Side-chain replacements in an antibody Fv against an ArsR/SmtB family transcription factor

The target was an ArsR/SmtB family transcription factor from Actinomycetes: MSTAADRAELAPAAAAARVDVVLAALAEPVRRRLLEHLGGAERAAGELVAAAADEFGISQPATSQHLRVLREAGVVVVRTDGPRRLYRVEPQGLSVVEGWLARFLDPFAQPLDALETELVRGRRDRRRGAQRSTGGTEATGT

The starting Fv, numbered sequentially along each chain, was: VH: QVQLQESGPGLVKPSQTLSLTCSFSGFSLDDDEVSVGWIRQPSGKGLEWLAHIYWDDEKVYNPSLKSRLTISKDTSKNQVSLKITSVTAADTAVYFCARNNEDGSAFDSWGQGTLVTVSS VL: DIQMTQSTSSLSASVGDRVTITCRASQSIEKYLNWYQQKPGKAVKLLIYWASSLQSGVPSRFSGSGSGTDYTLTISSLQQEDFATYFCQQQYSWPLTFGQGTKLEIK

A model of the two together, with the target as the first chain:
């Protein structure tokens, strides 16, 4: 069992590996469309095969391979319902990419925004030689 | 190419155990995550599904025969086997194995079948 | 168990004819319906799965339709090699069950 410190030291590398696996699975347009066909519902493989054949003209074996890639990446799961194998999106499988993206989409990729703000403010202060306009943000340390 | 072939004893006496083997090539149960089923057809009659086995070793049996059926797989040999105990003349049929693929939910490849006759 | 009924046990037709074979389930099977072709001495061949999806390698003259309890297989222009027995099969629930078959014979 890892200690908290051990988990902290390994977490960034493990998270990066998970992000890589999921991004590779999502890179293919057919796989993204399969996820969209699933949506928040469960679908049998046959329904997905029919949709992919109609939309992309791809074969049944090709669709099966795409579903396998998604499942091995943890992006979809399958369960048995009678004779059927039903697929659905596994939201937890996507959450590592969502978390990775959030670092860039929040208005605070703060270290970068704060750095950029400091550079602009510093140039303005040197040119004017005047009172500084602090964003206050620097003073609220973390 | 996907191919399946059944083998069996041809002739079995009543009350004995019928053992069948399905040997296949061109796919792997585990690698392709598919399943194999057994279907039989008495002479001049319809098709009757008997049993099914998945790559993860989940097994399903026709309830009308469940107590007499045992299905198993040997992934290293690409084989699936079926045993039917306490056979009677009603078990005389052509026996097929067939692959049921994950995405089609159908028997997409069949063997040619093997005749088994139950007779004294 | 879901009973599958093919009301016509045999059907006579000529090359070039449009042929329709019907199949009825004893309850709704939600399009989990497959069609197979059987010829003497040959392996059974899947034609249609999920009611209307054409199996790879099957000629486009074959088509399937239906929903609920009523399903059809259509051959738009019958060819010499299409004379065979056709089975429907439900894959909605265990046990899997087949129709009794429709034999398509040369007229």
């Amino acid at each position: 069992m890892s200690t908290a410190a051990d988990r902290a030291e390994l977490a960034p590398a493990a998270a990066a590996a998970r992000v890589d696996v999921v991004l590779a699975a999502l890179a293919e347009p057919v796989r993204r469309r399969l996820l969209e066909h699933l949506g928040g519902a469960e679908r049998a493989a046959g329904e997905l095969v029919a949709a992919a054949a109609d939309e992309f003209g791809i074969s049944q074996p090709a669709t099966s391979q795409h579903l396998r890639v998604l499942r091995e990446a943890g992006v979809v799961v399958v369960r048995t319902d009678g004779p059927r194998r039903l697929y659905r999106v596994e939201p937890q499988g996507l959450s590592v990419v969502e978390g990775w993206l959030a670092r860039f989409l929040d208005p605070f990729a703060q270290p970068l925004d704060a750095l950029e703000t400091e550079l602009v403010r510093g140039r303005r202060d040197r040119r004017r030689g005047a009172q500084r306009s602090t964003g206050g943000t620097e003073a609220t340390g973390t | 190419q996907v191919q399946l072939q059944e083998s069996g004893p041809g002739l079995v006496k009543p009350s004995q155990t019928l053992s069948l083997t399905c040997s296949f090539s061109g796919f792997s149960l585990d690698d392709d995550e598919v399943s194999v089923g057994w279907i039989r057809q008495p002479s001049g009659k319809g098709l009757e599904w008997l049993a099914h086995i998945y790559w993860d070793d989940e097994k399903v049996y026709n309830p009308s025969l469940k107590s007499r059926l045992t299905i198993s797989k040997d992934t290293s040999k690409n084989q699936v086997s079926l045993k039917i105990t306490s056979v009677t003349a009603a078990d005389t049929a052509v026996y097929f194995c067939a692959r049921n693929n994950e995405d089609g939910s159908a028997f997409d490849s069949w063997g040619q079948g093997t005749l088994v006759t139950v007779s004294s | 168990d879901i009973q599958m009924t093919q009301s016509t046990s045999s059907l006579s037709a000529s090359v070039g004819d449009r042929v329709t074979i019907t199949c009825r389930a004893s309850q709704s099977i939600e399009k989990y319906l497959n069609w197979y072709q059987q010829k003497p001495g040959k392996a059974v061949k899947l034609l249609i799965y999920w009611a209307s999806s054409l199996q790879s390698g099957v000629p486009s003259r074959f088509s399937g339709s239906g929903s609920g309890t009523d399903y059809t297989l259509t051959i738009s222009s019958l060819q010499q090699e299409d004379f065979a027995t056709y089975f429907c099969q439900q894959q909605y629930s265990w046990p899997l069950t087949f129709g009794q078959g429709t034999k398509l014979e040369i007229k």

Every structure and binding effect here was computed rather than measured, and is at best an informed guess.

1. The first mutant combined VH D32→G, Y54→G and G104→L with VL N96 in place of leucine (L96→N). Y54 had hydrogen-bonded to the backbone of target P83 and rested against target R85. L96 had contacted target P83, D32 had grazed target R68, and G104 had no lasting contact. The predicted outcome was a large gain in binding, and this mutant became the parent. The Fv shifted, VH L104 met target Q60, and VH E102 and D103 formed salt bridges with target R85. Removing the tyrosine may have let those acids reach the arginine, but no replacement was tested alone.

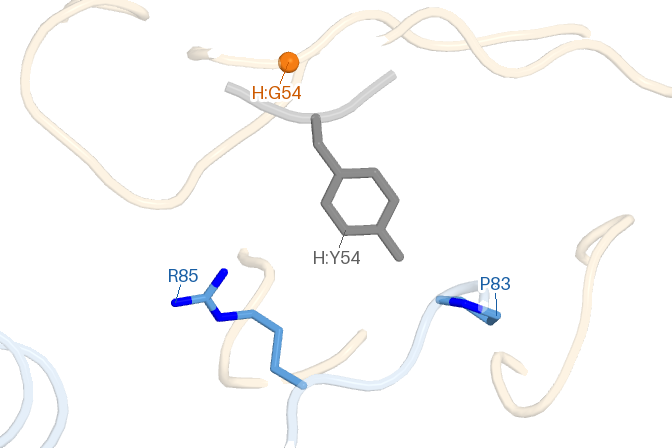
VH Y54→G near target P83 and R85, with the old side chain gray, the new one orange and target residues blue. The close-ups each come from a single predicted structure, whose polar contacts are dashed; the text follows the consensus of the predictions, so the two can differ.

2. Next came VH D31→E and VL Y92→L. D31 had brushed target R68, while Y92 had lain against target R84 and bonded to it through its backbone. Of the two designs, the better predicted binder was the parent. L92 kept both interactions, E31 had no stable partner, and VH D103 stopped packing against target Y87. Other contacts formed, so the cause was unclear.

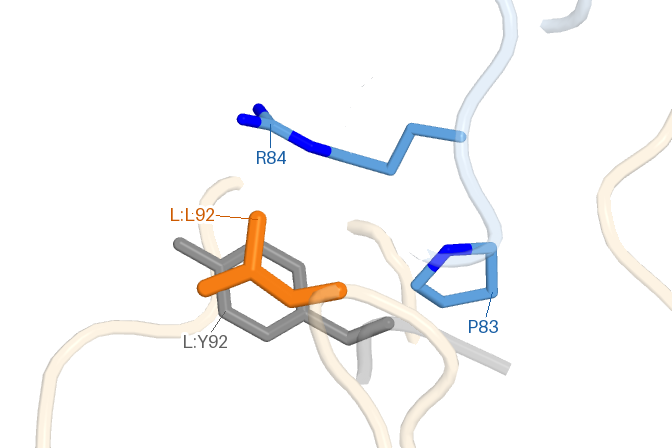
VL Y92→L beside target P83 and R84.

3. VH D103→L and L104→R changed CDR-H3. D103 had touched target A45, hydrogen-bonded to S64 and Y87, and paired with R85; L104 had leaned on target Q60. Engineered into the parent, the pair loosened predicted binding. L103 contacted target A45, V49 and Q60, and R104 bonded to Q60, but the Fv moved and VL Y49 and W50 lost contacts, perhaps outweighing those gains.

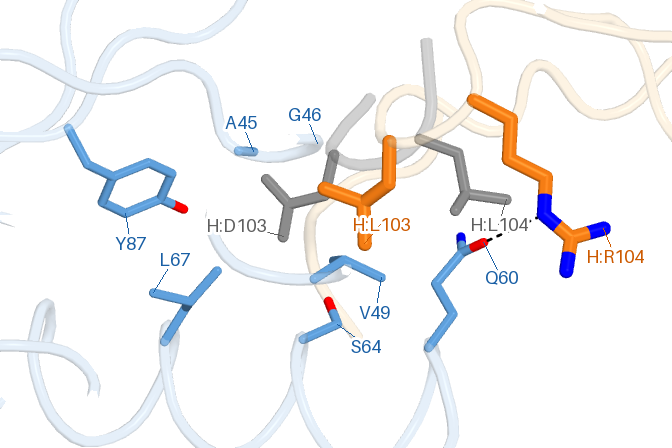
VH D103→L and L104→R among target A45, V49, Q60 and Y87.

4. VH D103→M replaced the same aspartate alone, with its polar links to target S64, R85 and Y87. The computed outcome was a large gain in binding, giving a new parent. M103 nestled against target A45, Q60, S64 and Y87, and its backbone hydrogen-bonded to that of target G46. A long, flexible, uncharged side chain apparently filled this hollow between helices and strand better than a short acid.

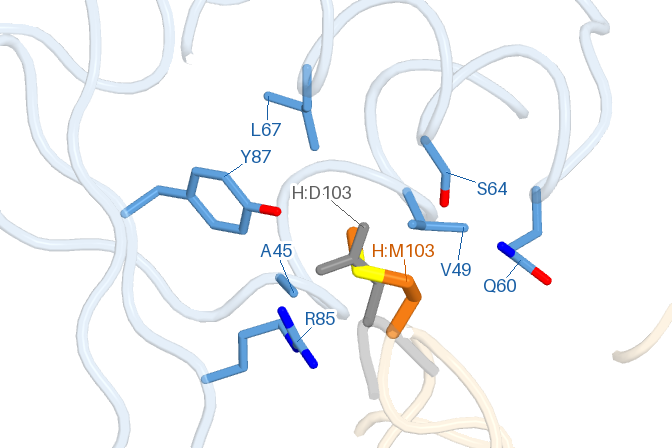
VH D103→M among target A45, Q60, S64 and Y87.

5. VH E33→D came with VL Y49→V. E33 had bonded to target S64 and R68, and the framework residue Y49 had touched target V49. Between parent and mutant, the prediction favored neither, and the parent stayed. D33 paired with target R85 instead, while the new valine fell out of contact. One salt bridge may have substituted for another.

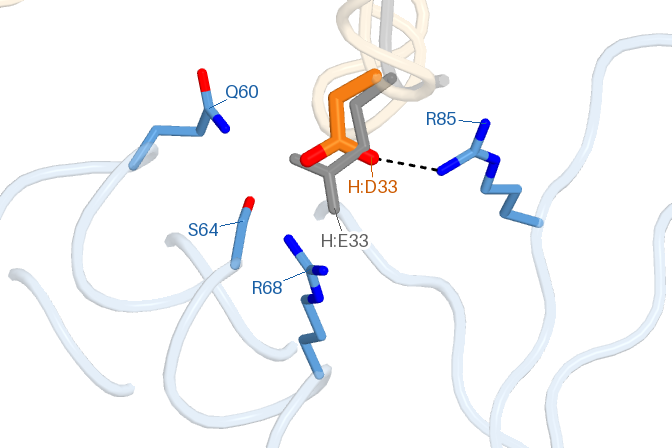
VH E33→D near target S64, R68 and R85.

6. This mutant carried VH G32→A and M103→I with VL S53→Y and Y92→R. G32 had made a backbone bond to target R85, M103 had filled the hollow, S53 had skimmed target A50, and Y92 had held target R84. Together, the replacements greatly weakened modelled binding. I103 kept only target A45, A32 lost its bond, and R92 put positive charge beside target R84. Any of these could have outweighed the packing of Y53 against target A50.

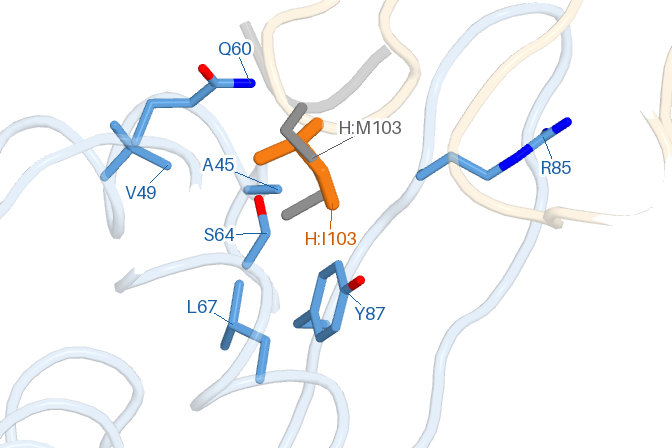
VH M103→I among target A45, Q60, S64 and Y87.

7. VH M103→V, in the hollow, was paired with VL S93→F, where serine had scarcely reached target P83. The predicted result was a large loss of binding. The Fv shifted, V103 touched only target A45 and V49, and F93 added nothing. Valine was probably too short to span the site.

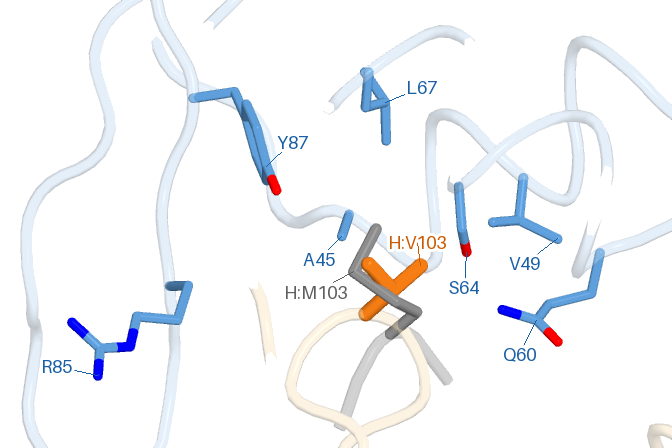
VH M103→V among target A45, V49, S64 and Y87.

8. Then came VH G32→D and E58→K. G32 had offered only its backbone to target R85, and E58 had no regular partner. Of the two designs, the mutant was expected to bind better, and it became the parent. D32 kept the backbone bond and added salt bridges to target R71 and R85, while K58 stayed out of contact. An acid between two arginines was the likelier explanation, though it was not isolated. This also restored the aspartate removed in the first mutant.

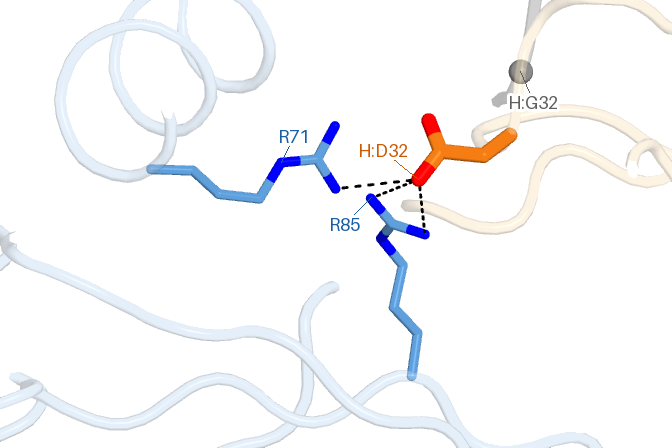
VH G32→D beside target R71 and R85.

9. VH N101→D and M103→W were joined by VL E30→K and W94→Y. N101 had hydrogen-bonded to target Q60, M103 had spanned the hollow, W94 had covered target G82 and P83, and E30 had been free. Built into the parent, the set sharply loosened predicted binding. W103 reached target L67 but lost Q60 and the G46 bond, and D101 lost its hydrogen bond. The rigid indole may have fitted poorly.

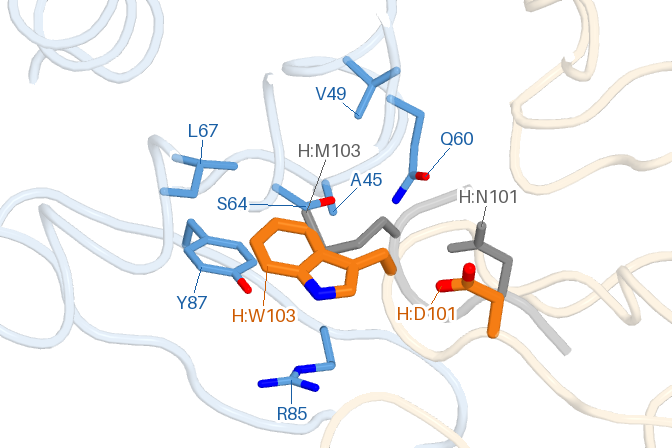
VH M103→W and N101→D near target Q60, L67 and Y87.

10. VL Y32→S and W94→Y changed two aromatics, the first lying against target A44 and R84, the second against target G82 and P83. The outcome was no real change in computed binding, so the parent was kept. Y94 covered the same loop, suggesting that either ring served. S32 gave up most of its contact, perhaps offset by a new bond from VH S105 to the backbone of target P83.

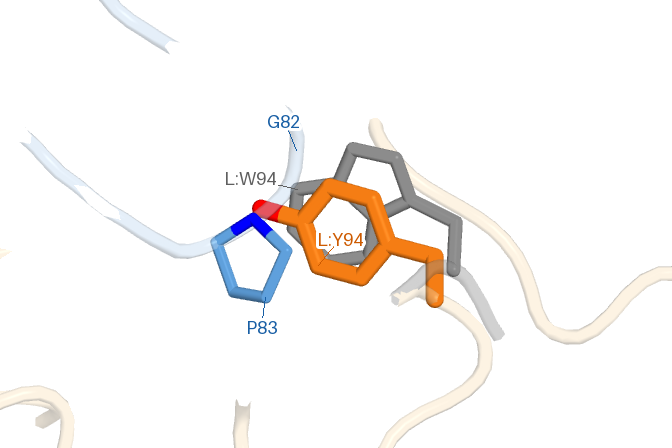
VL W94→Y beside target G82 and P83.

11. VH E33→D returned, now with VL S53→Y. E33 had engaged target S64, R68 and R85, and S53 had just reached target A50. The stronger predicted binder of the two was the parent. Y53 gained packing on target A50 and a bond to D54, but D33 lost target S64, and VH D32 lost its salt bridge to target R85. The shorter acid may have unsettled this polar network.

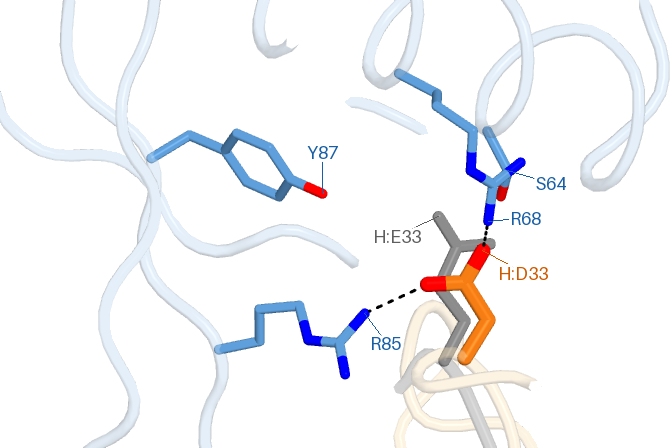
VH E33→D near target S64, R68, R85 and Y87.

12. VH L104→I accompanied VL Y49→M, S53→R and Q91→R. L104 had contacted target Q60 and Y49 target V49; S53 had grazed target A50, and Q91 target P83 and R84. These replacements weakened modelled binding greatly. I104 retained its contact and R53 met target A50, but M49 lost touch, and VH D32 and M103 lost their bonds to target R85 and G46. Two added arginines plausibly suited this arginine-rich surface poorly.

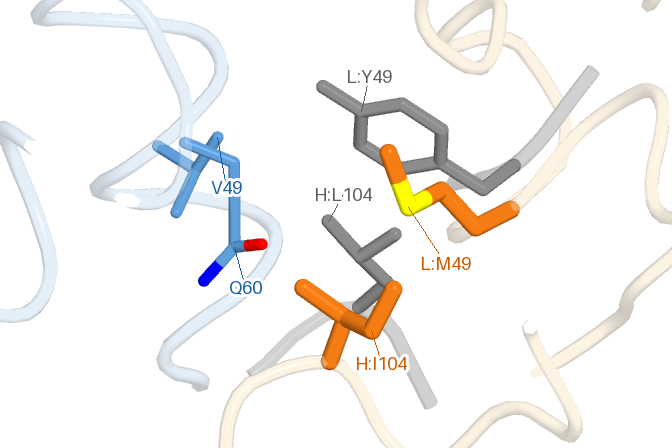
VH L104→I and VL Y49→M near target V49 and Q60.

13. VH M103→D changed only the methionine, which had touched target A45, V49, Q60, S64, R85 and Y87. The predicted outcome was a loss of binding. Aspartate recovered its earlier polar bonds but gave up target V49, Q60 and the G46 backbone bond. Broad packing again seemed worth more here than a salt bridge.

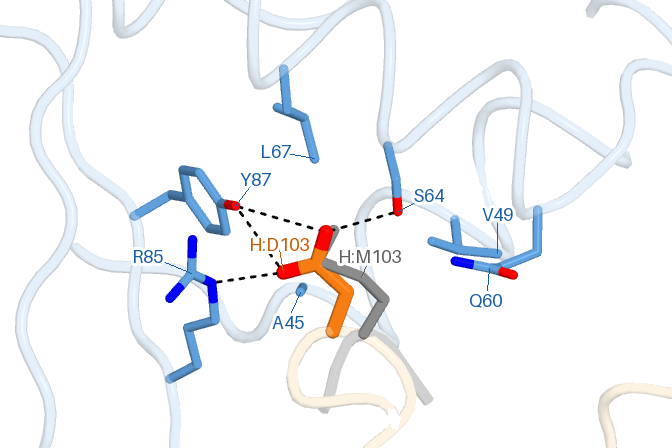
VH M103→D among target A45, S64, R85 and Y87.

14. This mutant combined VH D31→W, E33→H and L104→N with VL S93→F. E33 had bonded to target S64, R68 and R85, L104 had rested on target Q60, and D31 and S93 had brushed target R68 and P83, respectively. Of the two, the parent was by far the better predicted binder. The mutant could not be placed reliably on the target, so no contacts could explain the result.

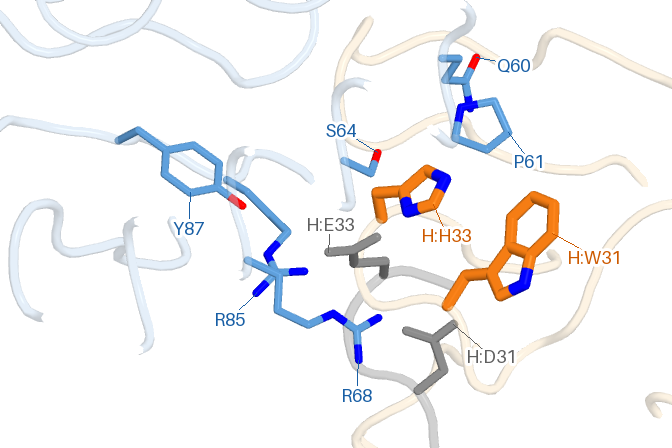
VH E33→H and D31→W with target S64, R68 and R85.

15. VH N101→D and M103→L altered the hydrogen-bond partner of target Q60 and the occupant of the hollow. Introduced into the parent, they loosened computed binding. D101 hardly reached target Q60, and L103 kept only target A45 and S64. Leucine's shorter, branched shape may have mattered, as may the lost hydrogen bond.

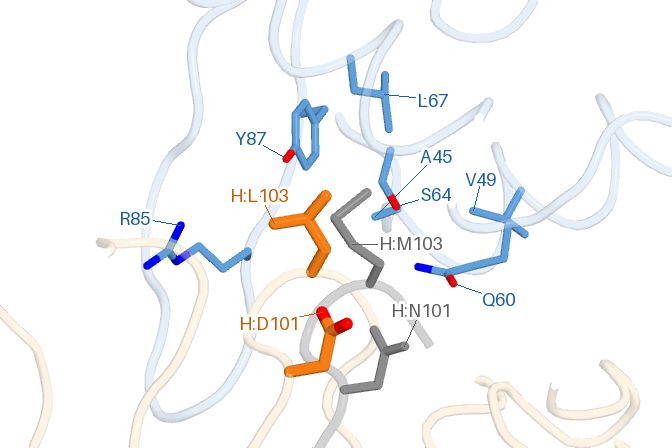
VH M103→L and N101→D near target A45, Q60 and S64.

16. VH D32→W replaced the acid that had bridged target R71 and R85. The result was a drop in predicted binding. W32 lay against target R71, V78 and R85 and kept the backbone bond, but could form no salt bridges. At this position, charge apparently counted for more than bulk.

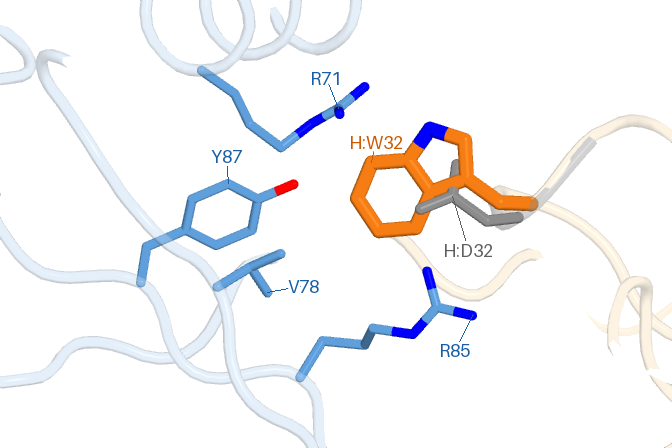
VH D32→W near target R71, V78 and R85.

17. VH M103→L was combined with VL N96→L. M103 had spanned the hollow, and N96 had only skimmed target P83. Between the two designs, the parent was expected to bind better. L96 regained packing against target P83, but L103 reached only target A45, S64 and Y87, and VH N101 lost its bond to target Q60. Leucine again seemed an incomplete substitute for methionine.

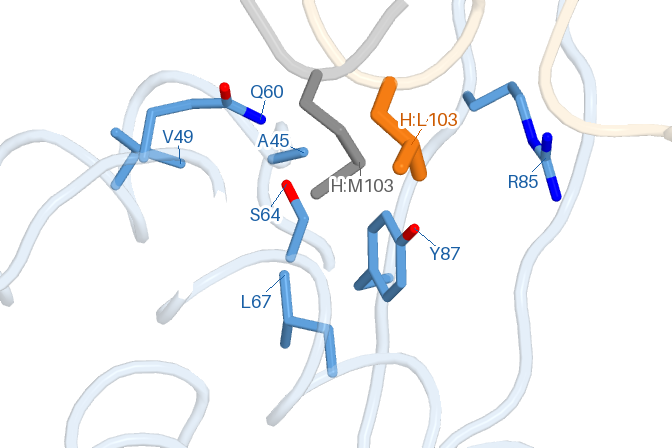
VH M103→L among target A45, S64 and Y87.

The best design was mutant 8, predicted to bind far better than the start. It carried VH Y54→G, E58→K, D103→M and G104→L, with VL L96→N: VH: QVQLQESGPGLVKPSQTLSLTCSFSGFSLDDDEVSVGWIRQPSGKGLEWLAHIGWDDKKVYNPSLKSRLTISKDTSKNQVSLKITSVTAADTAVYFCARNNEMLSAFDSWGQGTLVTVSS VL: DIQMTQSTSSLSASVGDRVTITCRASQSIEKYLNWYQQKPGKAVKLLIYWASSLQSGVPSRFSGSGSGTDYTLTISSLQQEDFATYFCQQQYSWPNTFGQGTKLEIK

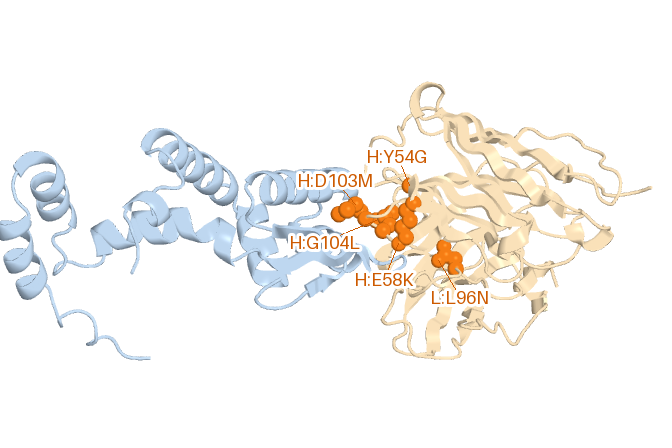
The final complex, with the target pale blue, the binder pale orange and side chains that differ from the start as orange spheres.

So what did this target want? Above all, the predictions favored methionine at VH 103, packed among target A45, V49, Q60, S64, R85 and Y87, with its backbone bonded to target G46. They favored acids facing target R68, R71 and R85, with aspartate at VH 32 and probably glutamate at VH 33, while VH N101 and L104 held target Q60. Aromatics at VL 50, 92 and 94 covered target A44, G46, E47 and the stretch from G82 to R84, whereas those at VL 32 and 49 looked more dispensable. The predictions disfavored aspartate at VH 103 and tryptophan at VH 32. Less certainly, because those replacements came in groups, they also argued against branched or bulky residues at VH 103 and new arginines near target R84.